Side-chain changes in a minibinder against a PadR-family protein

The binder covers a mostly helical surface of the target, a transcription regulator PadR N-terminal domain-containing protein, where a hydrophobic patch is flanked by polar side chains.

Target sequence: MKPNRELPRTPLALAVMNLLMERPMHPYEMKSTMKERGHDQVIRIKGGSIYDTVERLEAGGFIKSQETSREGRRPERTVYSITEAGRDEITGWLAELLTQPLSEYPRFAAALAFMAALDKDEVARLLKTRIALLDSQIAGADKQLKNFLGMGLPRLFLVEGEYAVAMKRAELEWVRSLVDDIQSGKLWITKEQMKAVGDAFESGKEGGDSG

Starting binder sequence: SLKELKKKFEKYLESGSKEDKNDFRDAFKAYINDDDDDDTDDDKEAKRSFGAGFDASLDRFAEAYGLDKAAQ

Here is the predicted structure of the unmutated complex.
């Protein structure tokens, strides 16, 4: 059987299916369980998105309702269970997520794209604040990582947190270098630099005269 | 607390029972959601940042080490 290939392979769908691998649940239980387990740290969970996800997973045949209950008068509390198709699909979803470097669209990247709308001194000041916040977040995460490793917890339990810290460190190093470049005049184009480019374009017509 | 979490983990390793597995799971949940007044917001976020994979990792850990057999 081939499920509908237009169904989104989202982190929320993966989380729902993983919960249903443990036991049947209704969506209210799924939401409370995800909150208690901190799934919101790696998955954006908007209000109502779980119900939409469950509806799509059921339509695709990956989960099914257990609507044989005499108490069917509570439809928002329909119990769902994973199907064999759902069990098979979860492996493929994990393989795709681990293989394909999909675009993440971080808000910071958007801010960098448009930061020229601010003065360079304001940008540098704001980024220095970001550096301090990143330093504090990394220190907190390093402390917890050391605590968990020190109690004997294997690294398998810690991988997504370890990844999060590694990415924060990479961003921190990059942002530090960006602030240095701003303050040393390597990044922000000055009126003098702009005028120099314009003068070179006017006088050095070779290859640059395309308009 | 971290002390209590460690004790529950060690007890689960010793017994391999589902009861001790669940006690360990509950201790971990309590630890990452602990609202200690001395914790900064970053400390609280850091605790929760290790939560998402815990239950799947625990199941894999139990399977790989042959645990959860005494409470079947």
């Amino acid at each position: 059987m081939k499920p509908n290939r237009e169904l989104p392979r989202t982190p929320l769908a993966l989380a729902v299916m993983n919960l249903l691998m443990e036991r049947p649940m209704h969506p209210y239980e799924m939401k409370s369980t995800m909150k208690e387990r901190g799934h919101d740290q790696v998955i954006r969970i908007k209000g109502g998105s779980i119900y939409d996800t469950v509806e799509r997973l059921e339509a695709g045949g990956f989960i099914k309702s257990q609507e044989t209950s005499r108490e069917g008068r509570r439809p928002e509390r329909t119990v769902y269970s994973i199907t064999e198709a759902g069990r098979d699909e979860i492996t493929g979803w994990l393989a795709e997520l681990l293989t394909q470097p999909l675009s993440e669209y971080p808000r910071f990247a958007a801010a960098l794209a448009f930061m020229a709308a601010l003065d360079k001194d304001e940008v540098a000041r704001l980024l220095k604040t970001r550096i301090a916040l990143l330093d504090s977040q990394i220190a907190g995460a390093d402390k917890q990582l050391k605590n968990f490793l020190g109690m004997g917890l294997p690294r398998l339990f810690l991988v997504e947190g370890e990844y999060a810290v590694a990415m924060k460190r990479a961003e921190l190093e990059w942002v530090r270098s960006l602030v240095d470049d701003i303050q040393s005049g390597k990044l922000w184009i000055t009126k003098e630099q702009m005028k120099a480019v314009g003068d070179a374009f006017e006088s050095g017509k070779e290859g640059g005269d395309s308009g | 607390s971290l002390k209590e979490l460690k004790k529950k983990f060690e007890k689960y390793l010793e017994s391999g029972s589902k009861e001790d597995k669940n006690d360990f799971r509950d201790a971990f949940k309590a630890y990452i959601n602990d609202d200690d007044d001395d914790d900064t917001d970053d400390d609280k976020e850091a605790k929760r940042s290790f939560g998402a994979g815990f239950d799947a990792s625990l199941d894999r850990f139990a399977e790989a080490y042959g645990l959860d057999k005494a409470a079947q």

The patch includes the target's Leu145, Phe148, Met151, Leu153 and Phe157, with Arg37 and His39 on one flank and Ser136 and Gln144 on another. All structures, and all verdicts on whether a change helps binding, come from computation rather than measurement. Each trial is compared with the current lead, initially the starting design. Replaced residues are always the binder's, and the partners they touch are the target's.

Trial 1. Glutamine goes in place of both Asp42 and Arg48, and leucine in place of Ala46. Asp42 hydrogen-bonds to Ser136, Arg48 forms a salt bridge with Asp40, and Ala46 rests on Gly140. The variant ranks far worse, with no reliable binding arrangement. Lost charges or crowding near Gly140 could be responsible.

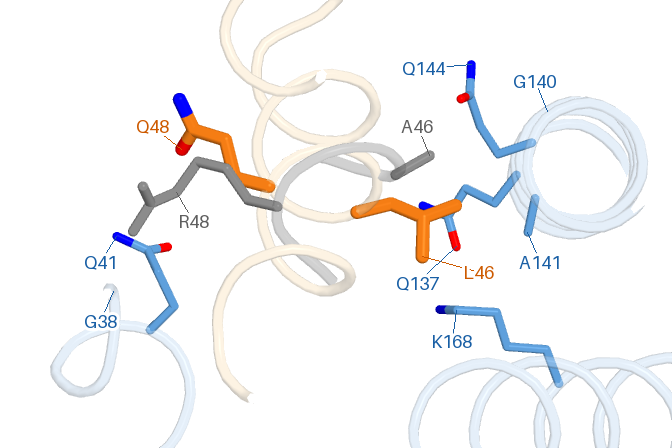
Gln48 and Leu46 near target Gln41, Gly140 and Gln144, with old side chains gray, new ones orange and target residues blue. The close-ups each come from a single predicted structure, whose polar contacts are dashed; the text counts only contacts that most of the models share.

Trial 2. Tyrosine in place of Phe9, asparagine in place of Tyr31 and leucine in place of Phe50 alter aromatic contacts. Phe9 lies against Met151, Gly152 and Leu153, while the others meet Gln144 and Phe148. Predicted affinity is much lower, and placement is uncertain. Shrinking both rings beside Phe148 may leave it poorly covered.

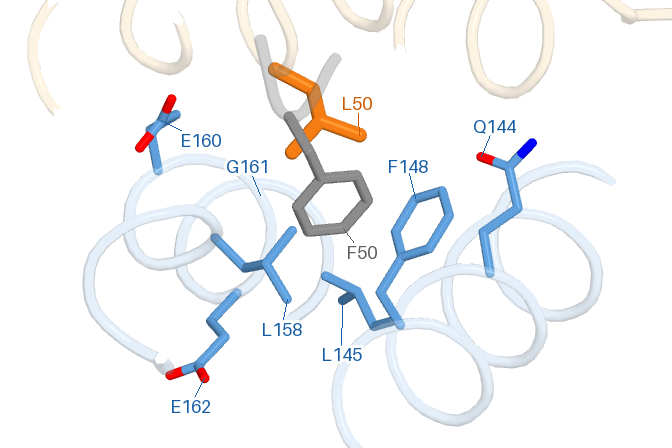
Leucine in place of Phe50, near target Leu145, Phe148 and Leu158.

Trial 3. This trial puts asparagine in place of Asp42, phenylalanine in place of Gly53 and tyrosine in place of Phe61. Asp42 bonds to Ser136, the Gly53 backbone bonds to Glu160, and Phe61 touches Pro154 and Phe157. The result is a far poorer predicted binder that cannot be docked confidently. A ring may not fit where glycine approaches the target so closely.

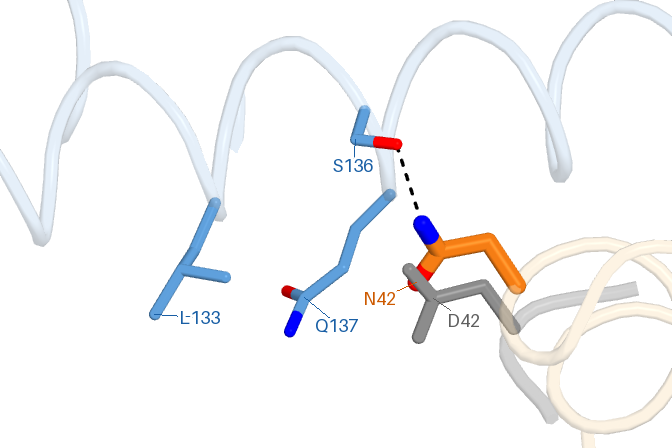
Asparagine in place of Asp42, near target Leu133, Ser136 and Gln137.

Trial 4. The changes are tyrosine in place of Ser49, tryptophan in place of Phe50 and leucine in place of Ala52. Ser49 grazes the target, Phe50 sits among Leu145, Phe148 and Leu158, and Ala52 contacts His39 and Val42. The design ranks much worse, without a dependable pose. The combined bulk may hold the third helix off the surface.

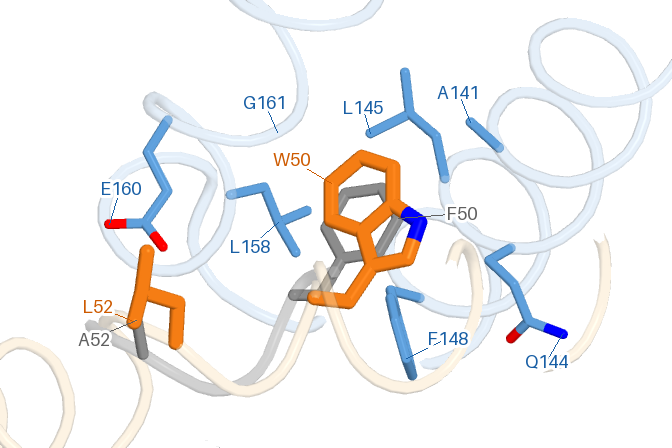
Trp50 and Leu52, with target Leu145, Phe148 and Glu160.

Trial 5. The binder receives isoleucine in place of Leu5, lysine in place of Arg48 and valine in place of Phe61. The old residues touch Met151, Asp40 and Phe157, respectively. Predicted affinity is far lower, and no trustworthy complex emerges. Charge and hydrophobic character are preserved, which suggests that shape and reach matter.

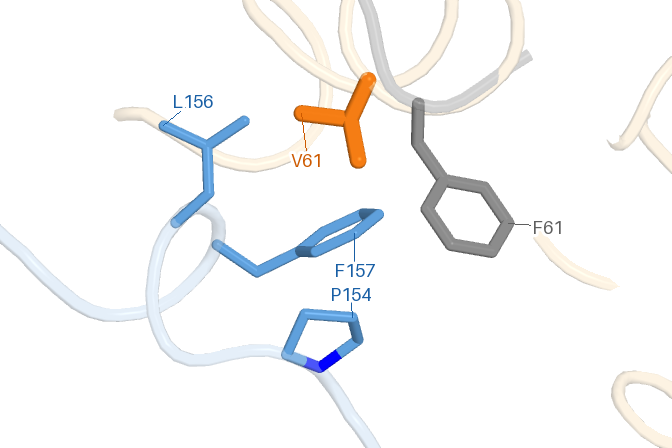
Valine in place of Phe61, overlaid on the earlier pose, near target Pro154, Leu156 and Phe157.

Trial 6. Arginine goes in place of Leu5, threonine in place of Asp42 and leucine in place of Phe50, whose partners include Met151, Ser136 and Phe148, respectively. This variant ranks far worse, with its position unresolved. Charged arginine is plausibly a poor neighbor for methionine, though Leu50, shared with trial 2, is also suspect.

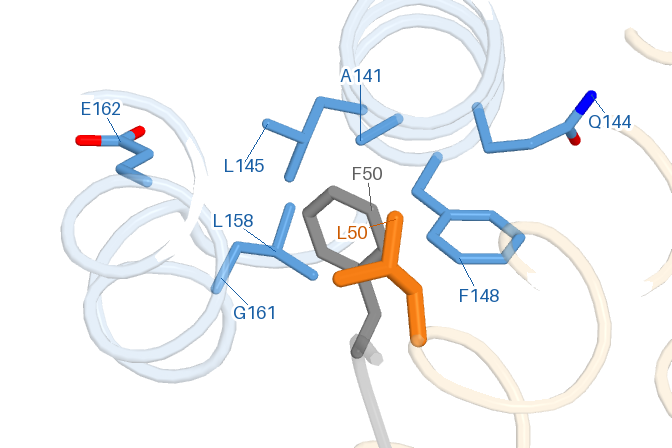
Leucine in place of Phe50, near target Ala141, Leu145 and Phe148.

Trial 7. The variant carries proline in place of Phe9, histidine in place of Lys47 and arginine in place of Leu58. These positions lie against Leu153, Gln144 and Phe157, respectively. It is a much poorer predicted binder and has no well-defined pose. Proline probably disrupts the first helix, and arginine would bring charge to the hydrophobic patch.

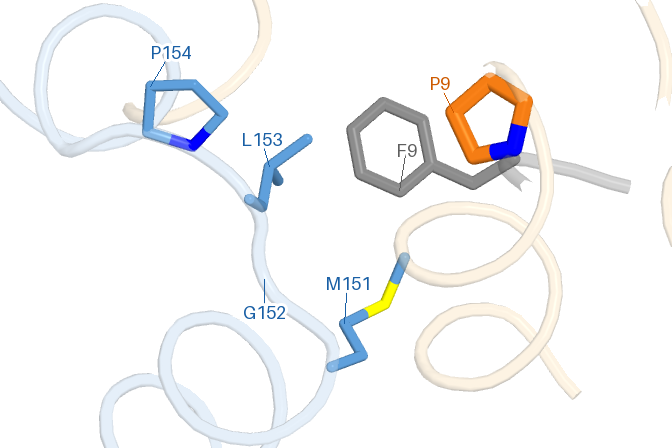
Proline in place of Phe9, overlaid on the earlier pose, near target Met151 through Pro154.

Trial 8. Phenylalanine is tried in place of Leu5, arginine in place of Gly51 and histidine in place of Phe54. Leu5 contacts Met151, Gly51 brushes Arg37 and Glu160, and Phe54 rests on Phe157. Predicted affinity drops sharply, and the modelled docking is unreliable. Arginine may be repelled by Arg37, and histidine offers Phe157 a more polar partner.

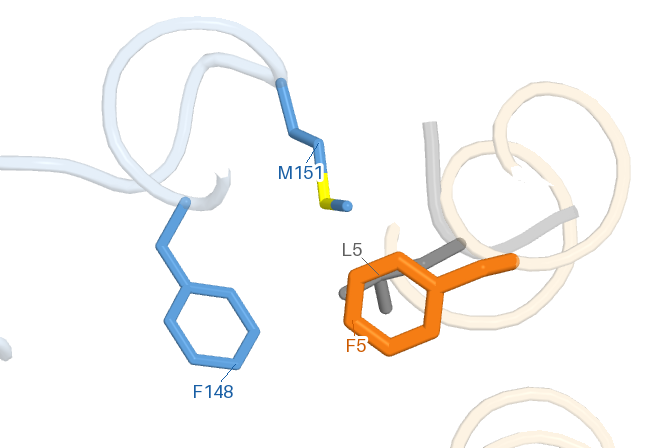
Phenylalanine in place of Leu5, near target Phe148 and Met151.

Trial 9. Tyrosine in place of Ser49 and leucine in place of Ala52 return, now with threonine in place of Ser57. Ser49 has only slight contact, Ala52 meets His39 and Val42, and Ser57 hydrogen-bonds to the Leu156 backbone. The design ranks worse. Tyr49 reaches Ala164 and Lys168, and Leu52 keeps alanine's contacts, but the bond to Leu156 and the binder's Arg48 salt bridge disappear, possibly outweighing the gains. The milder loss than in trial 4 casts suspicion on Trp50 there.

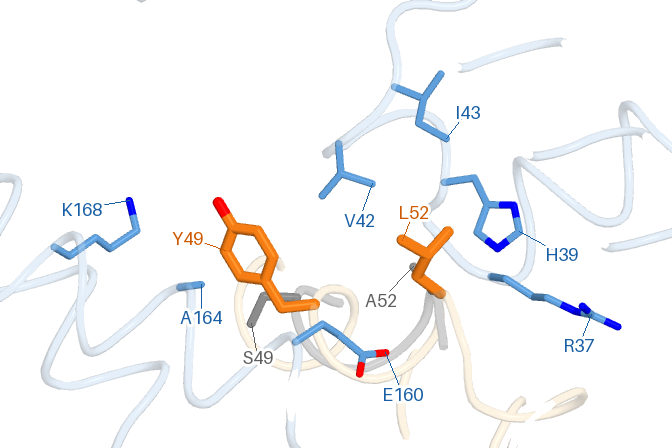
Leu52 and Tyr49, near target His39, Val42, Ala164 and Lys168.

Trial 10. This trial uses methionine in place of Phe9, glycine in place of Asp43 and threonine in place of Ala52. Phe9 covers Met151 through Leu153, Asp43 skims Gly140, and Ala52 touches His39 and Val42. Predicted affinity is much lower, with no credible placement. Methionine lacks the ring's broad face, and glycine and threonine may weaken the third helix.

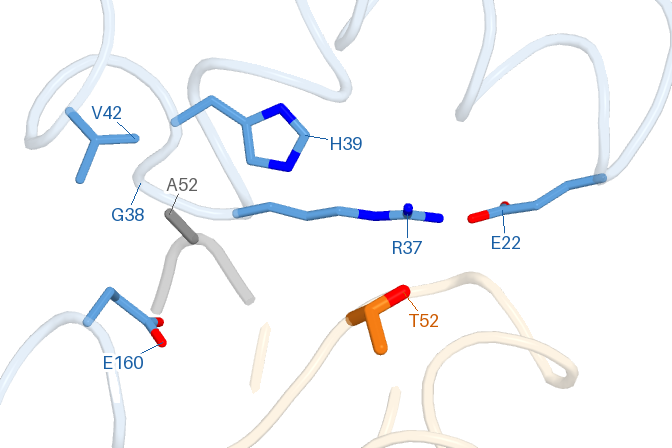
Threonine in place of Ala52, overlaid on the earlier pose, near target His39 and Val42.

Trial 11. Leucine goes in place of Asp55, isoleucine in place of Ala56 and phenylalanine in place of Leu58. Asp55 forms a salt bridge with Arg37, Ala56 has no steady partner, and Leu58 touches Phe157. The variant is a poorer predicted binder. The pose shifts, and Ile56 meets His39 and Val42, but Leu55 only grazes the target and Phe58 has no lasting contact. Losing this contact with Phe157 may contribute.

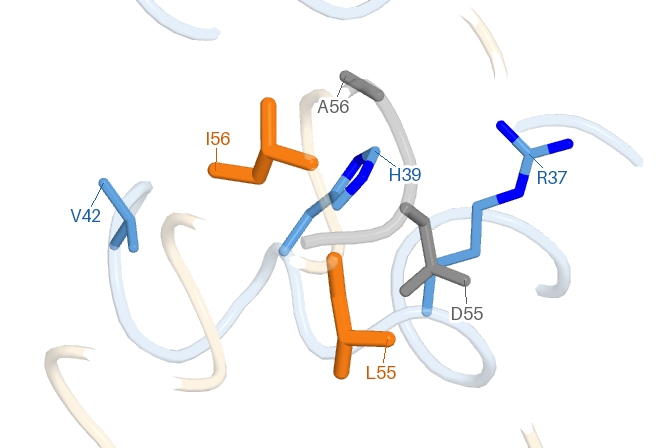
Leu55 and Ile56 near target Arg37, His39 and Val42, with the old binder overlaid on the new pose.

Trial 12. Leucine in place of Asp55 and phenylalanine in place of Leu58 again alter the contacts with Arg37 and Phe157, this time with isoleucine in place of Ala62, which has no steady partner. The design ranks far worse. In a shifted pose, Leu55 lies against Arg37, while Phe58 and Ile62 make no consistent contact. The binder also loses a salt bridge and a hydrogen bond with Glu36, perhaps deepening the loss.

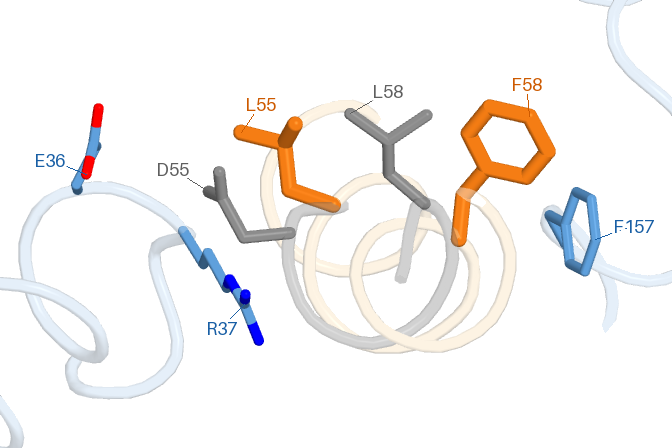
Leu55 and Phe58 with target Glu36, Arg37 and Phe157, the old binder overlaid on the new pose.

Trial 13. The changes are tryptophan in place of Phe9, glutamate in place of Asp43 and histidine in place of Arg60. Phe9 covers Met151 through Leu153, Asp43 skims Gly140, and Arg60 rests on Leu156. Predicted affinity is higher, and this variant becomes the current lead. Trp9 extends to Pro154 and hydrogen-bonds to the Gly152 backbone, Glu43 forms a salt bridge with Lys143, and His60 only brushes Leu156. Tryptophan's larger ring with its NH donor and glutamate's longer reach are both plausible contributors.

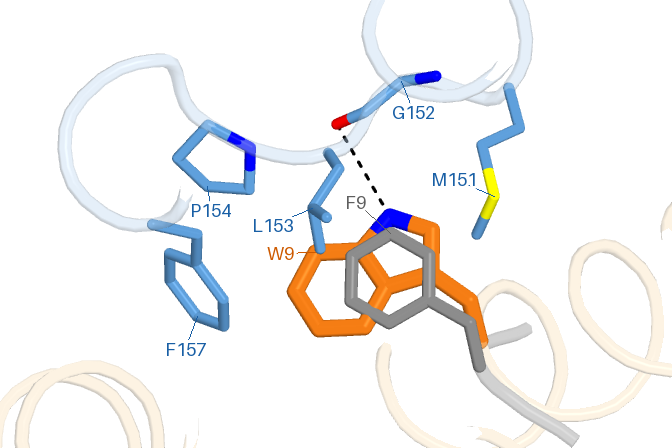
Tryptophan in place of Phe9, near target Met151 through Pro154 and Phe157.

Trial 14. The binder receives threonine in place of Ser49, isoleucine in place of Phe50 and leucine in place of Asp55. Ser49 hardly touches the target, Phe50 sits among Leu145, Phe148 and Leu158, and Asp55 pairs with Arg37. The design ranks better and becomes the current lead, keeping the trial 13 changes. The pose shifts, with Ile50 against Ala141, Leu145 and Phe148, Thr49 lacking a steady partner, and Leu55 grazing Arg37. The binder's Ile32 also gains contact with Phe148. Since variants with leucine or tryptophan at 50 ranked far worse, isoleucine's particular shape may suit this pose, though no trial isolates it.

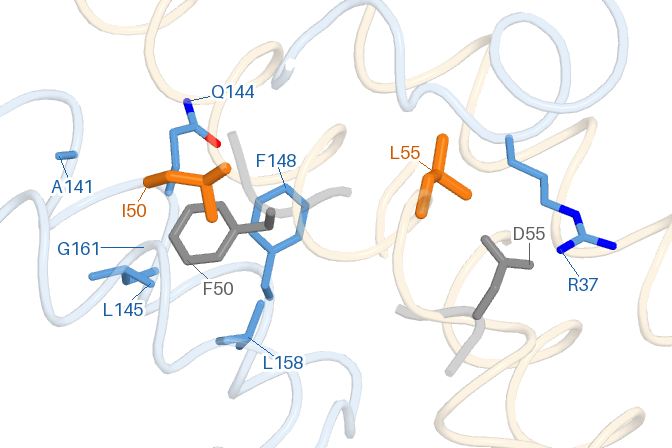
Ile50 and Leu55, near target Arg37, Ala141, Leu145 and Phe148.

Trial 15. Asparagine goes in place of Arg25, threonine in place of Ala46 and serine in place of Lys47. Arg25 lies near the like-charged Arg37, Ala46 now touches Ala141 and Gln144, and Lys47 meets Gln144. Predicted affinity is far lower. Asn25 has no steady partner, Thr46 contacts Gln137 and Ala141, and Ser47 hydrogen-bonds to Gln144. These contacts do not explain the loss, but the binder's Trp9 no longer rests on Gly152, nor its Ile32 on Phe148, which may matter more.

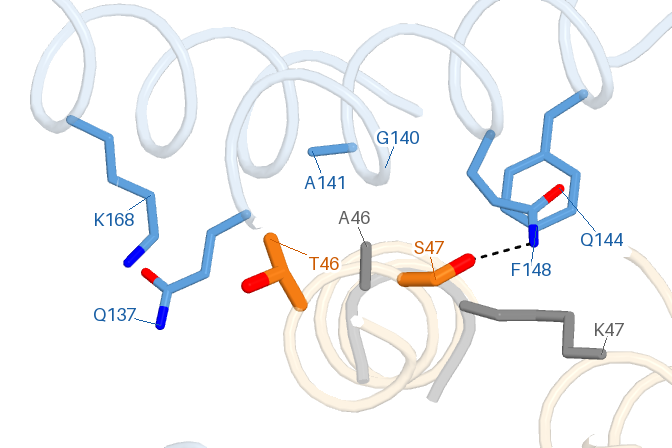
Thr46 and Ser47, near target Gln137, Ala141 and Gln144.

Trial 16. This trial puts glutamate in place of Ala52, glutamine in place of Phe54 and serine in place of Ala56. Ala52 now only brushes Gln41 and Val42, Phe54 covers Leu153 and Phe157, and Ala56 contacts His39 and Val42. The result is a much poorer predicted binder. Glu52 grazes Gln41, Gln54 bonds to the Phe157 backbone but leaves Leu153, and Ser56 retains only a backbone bond to His39. Polar groups probably compensate poorly for the lost nonpolar packing.

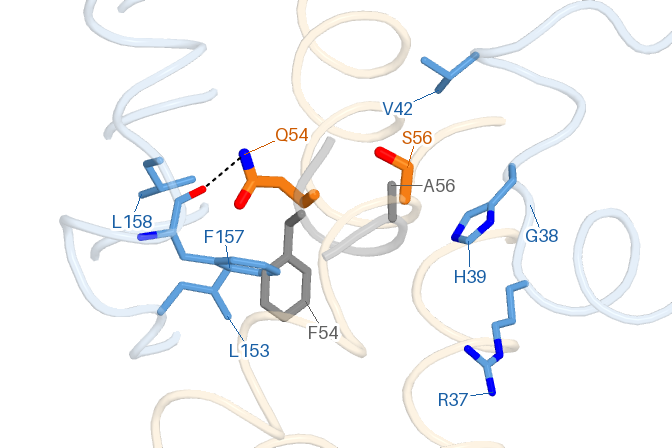
Gln54 and Ser56, near target His39, Val42, Leu153 and Phe157.

Trial 17. Leucine goes in place of both Tyr31 and Ala46, and tyrosine in place of Phe61. The old residues touch Phe148, Ala141 and Phe157, respectively. The variant ranks worse. Those contacts persist, and Leu46 also reaches Gln137, Val165 and Lys168, but the binder's Trp9 loses its hold on Gly152. Extra bulk at 46 may displace the binder.

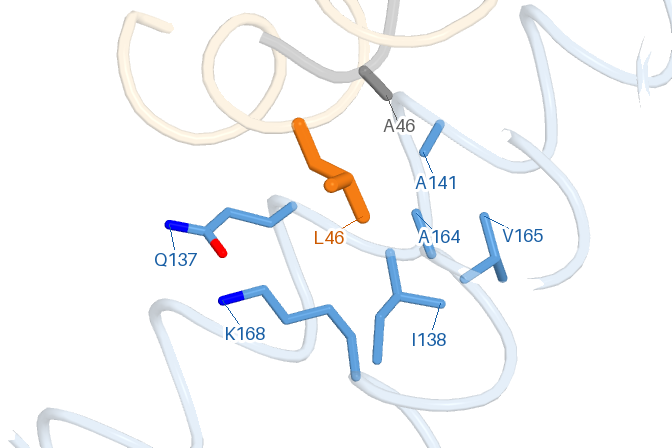
Leucine in place of Ala46 near target Gln137, Ala141 and Val165, with the old binder overlaid on the new pose.

The best design is that of trial 14, which ranks better than the start and has a confidently predicted interface. It carries Trp9, Glu43, Thr49, Ile50, Leu55 and His60.

Final binder sequence: SLKELKKKWEKYLESGSKEDKNDFRDAFKAYINDDDDDDTDDEKEAKRTIGAGFLASLDHFAEAYGLDKAAQ

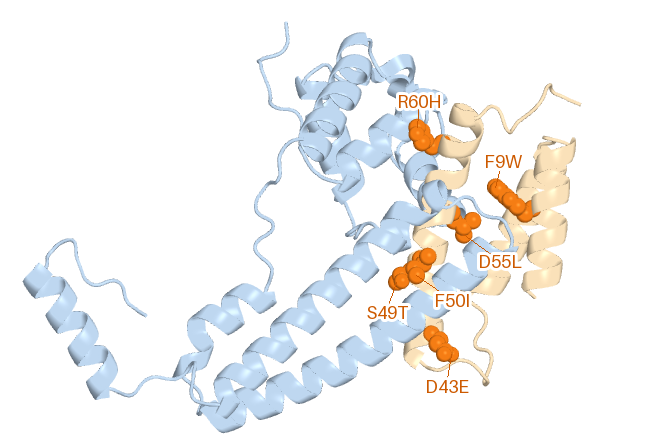
The final complex, with the target pale blue, the binder pale orange and side chains that differ from the start as orange spheres.

The predictions favor broad nonpolar coverage of the target's patch. Binder Leu5 and Phe24 cover Met151; Phe28, Tyr31, Ile32 and Ile50 surround Phe148; and Phe54, Phe61 and Tyr65 meet Phe157. Position 9 appears to suit tryptophan, which packs against Leu153 while bonding to the Gly152 backbone. On the flanks, the favored design has acidic residues at 39 and 43 for the target's Lys143, at 42 for Ser136 and at 59 for Arg37, with small alanines at 46 and 56.

The predictions disfavor variants that bring polar groups onto the patch, enlarge positions 46 or 58, or put proline or glycine into the helices. Because every trial combines changes, these single-position preferences remain inferences.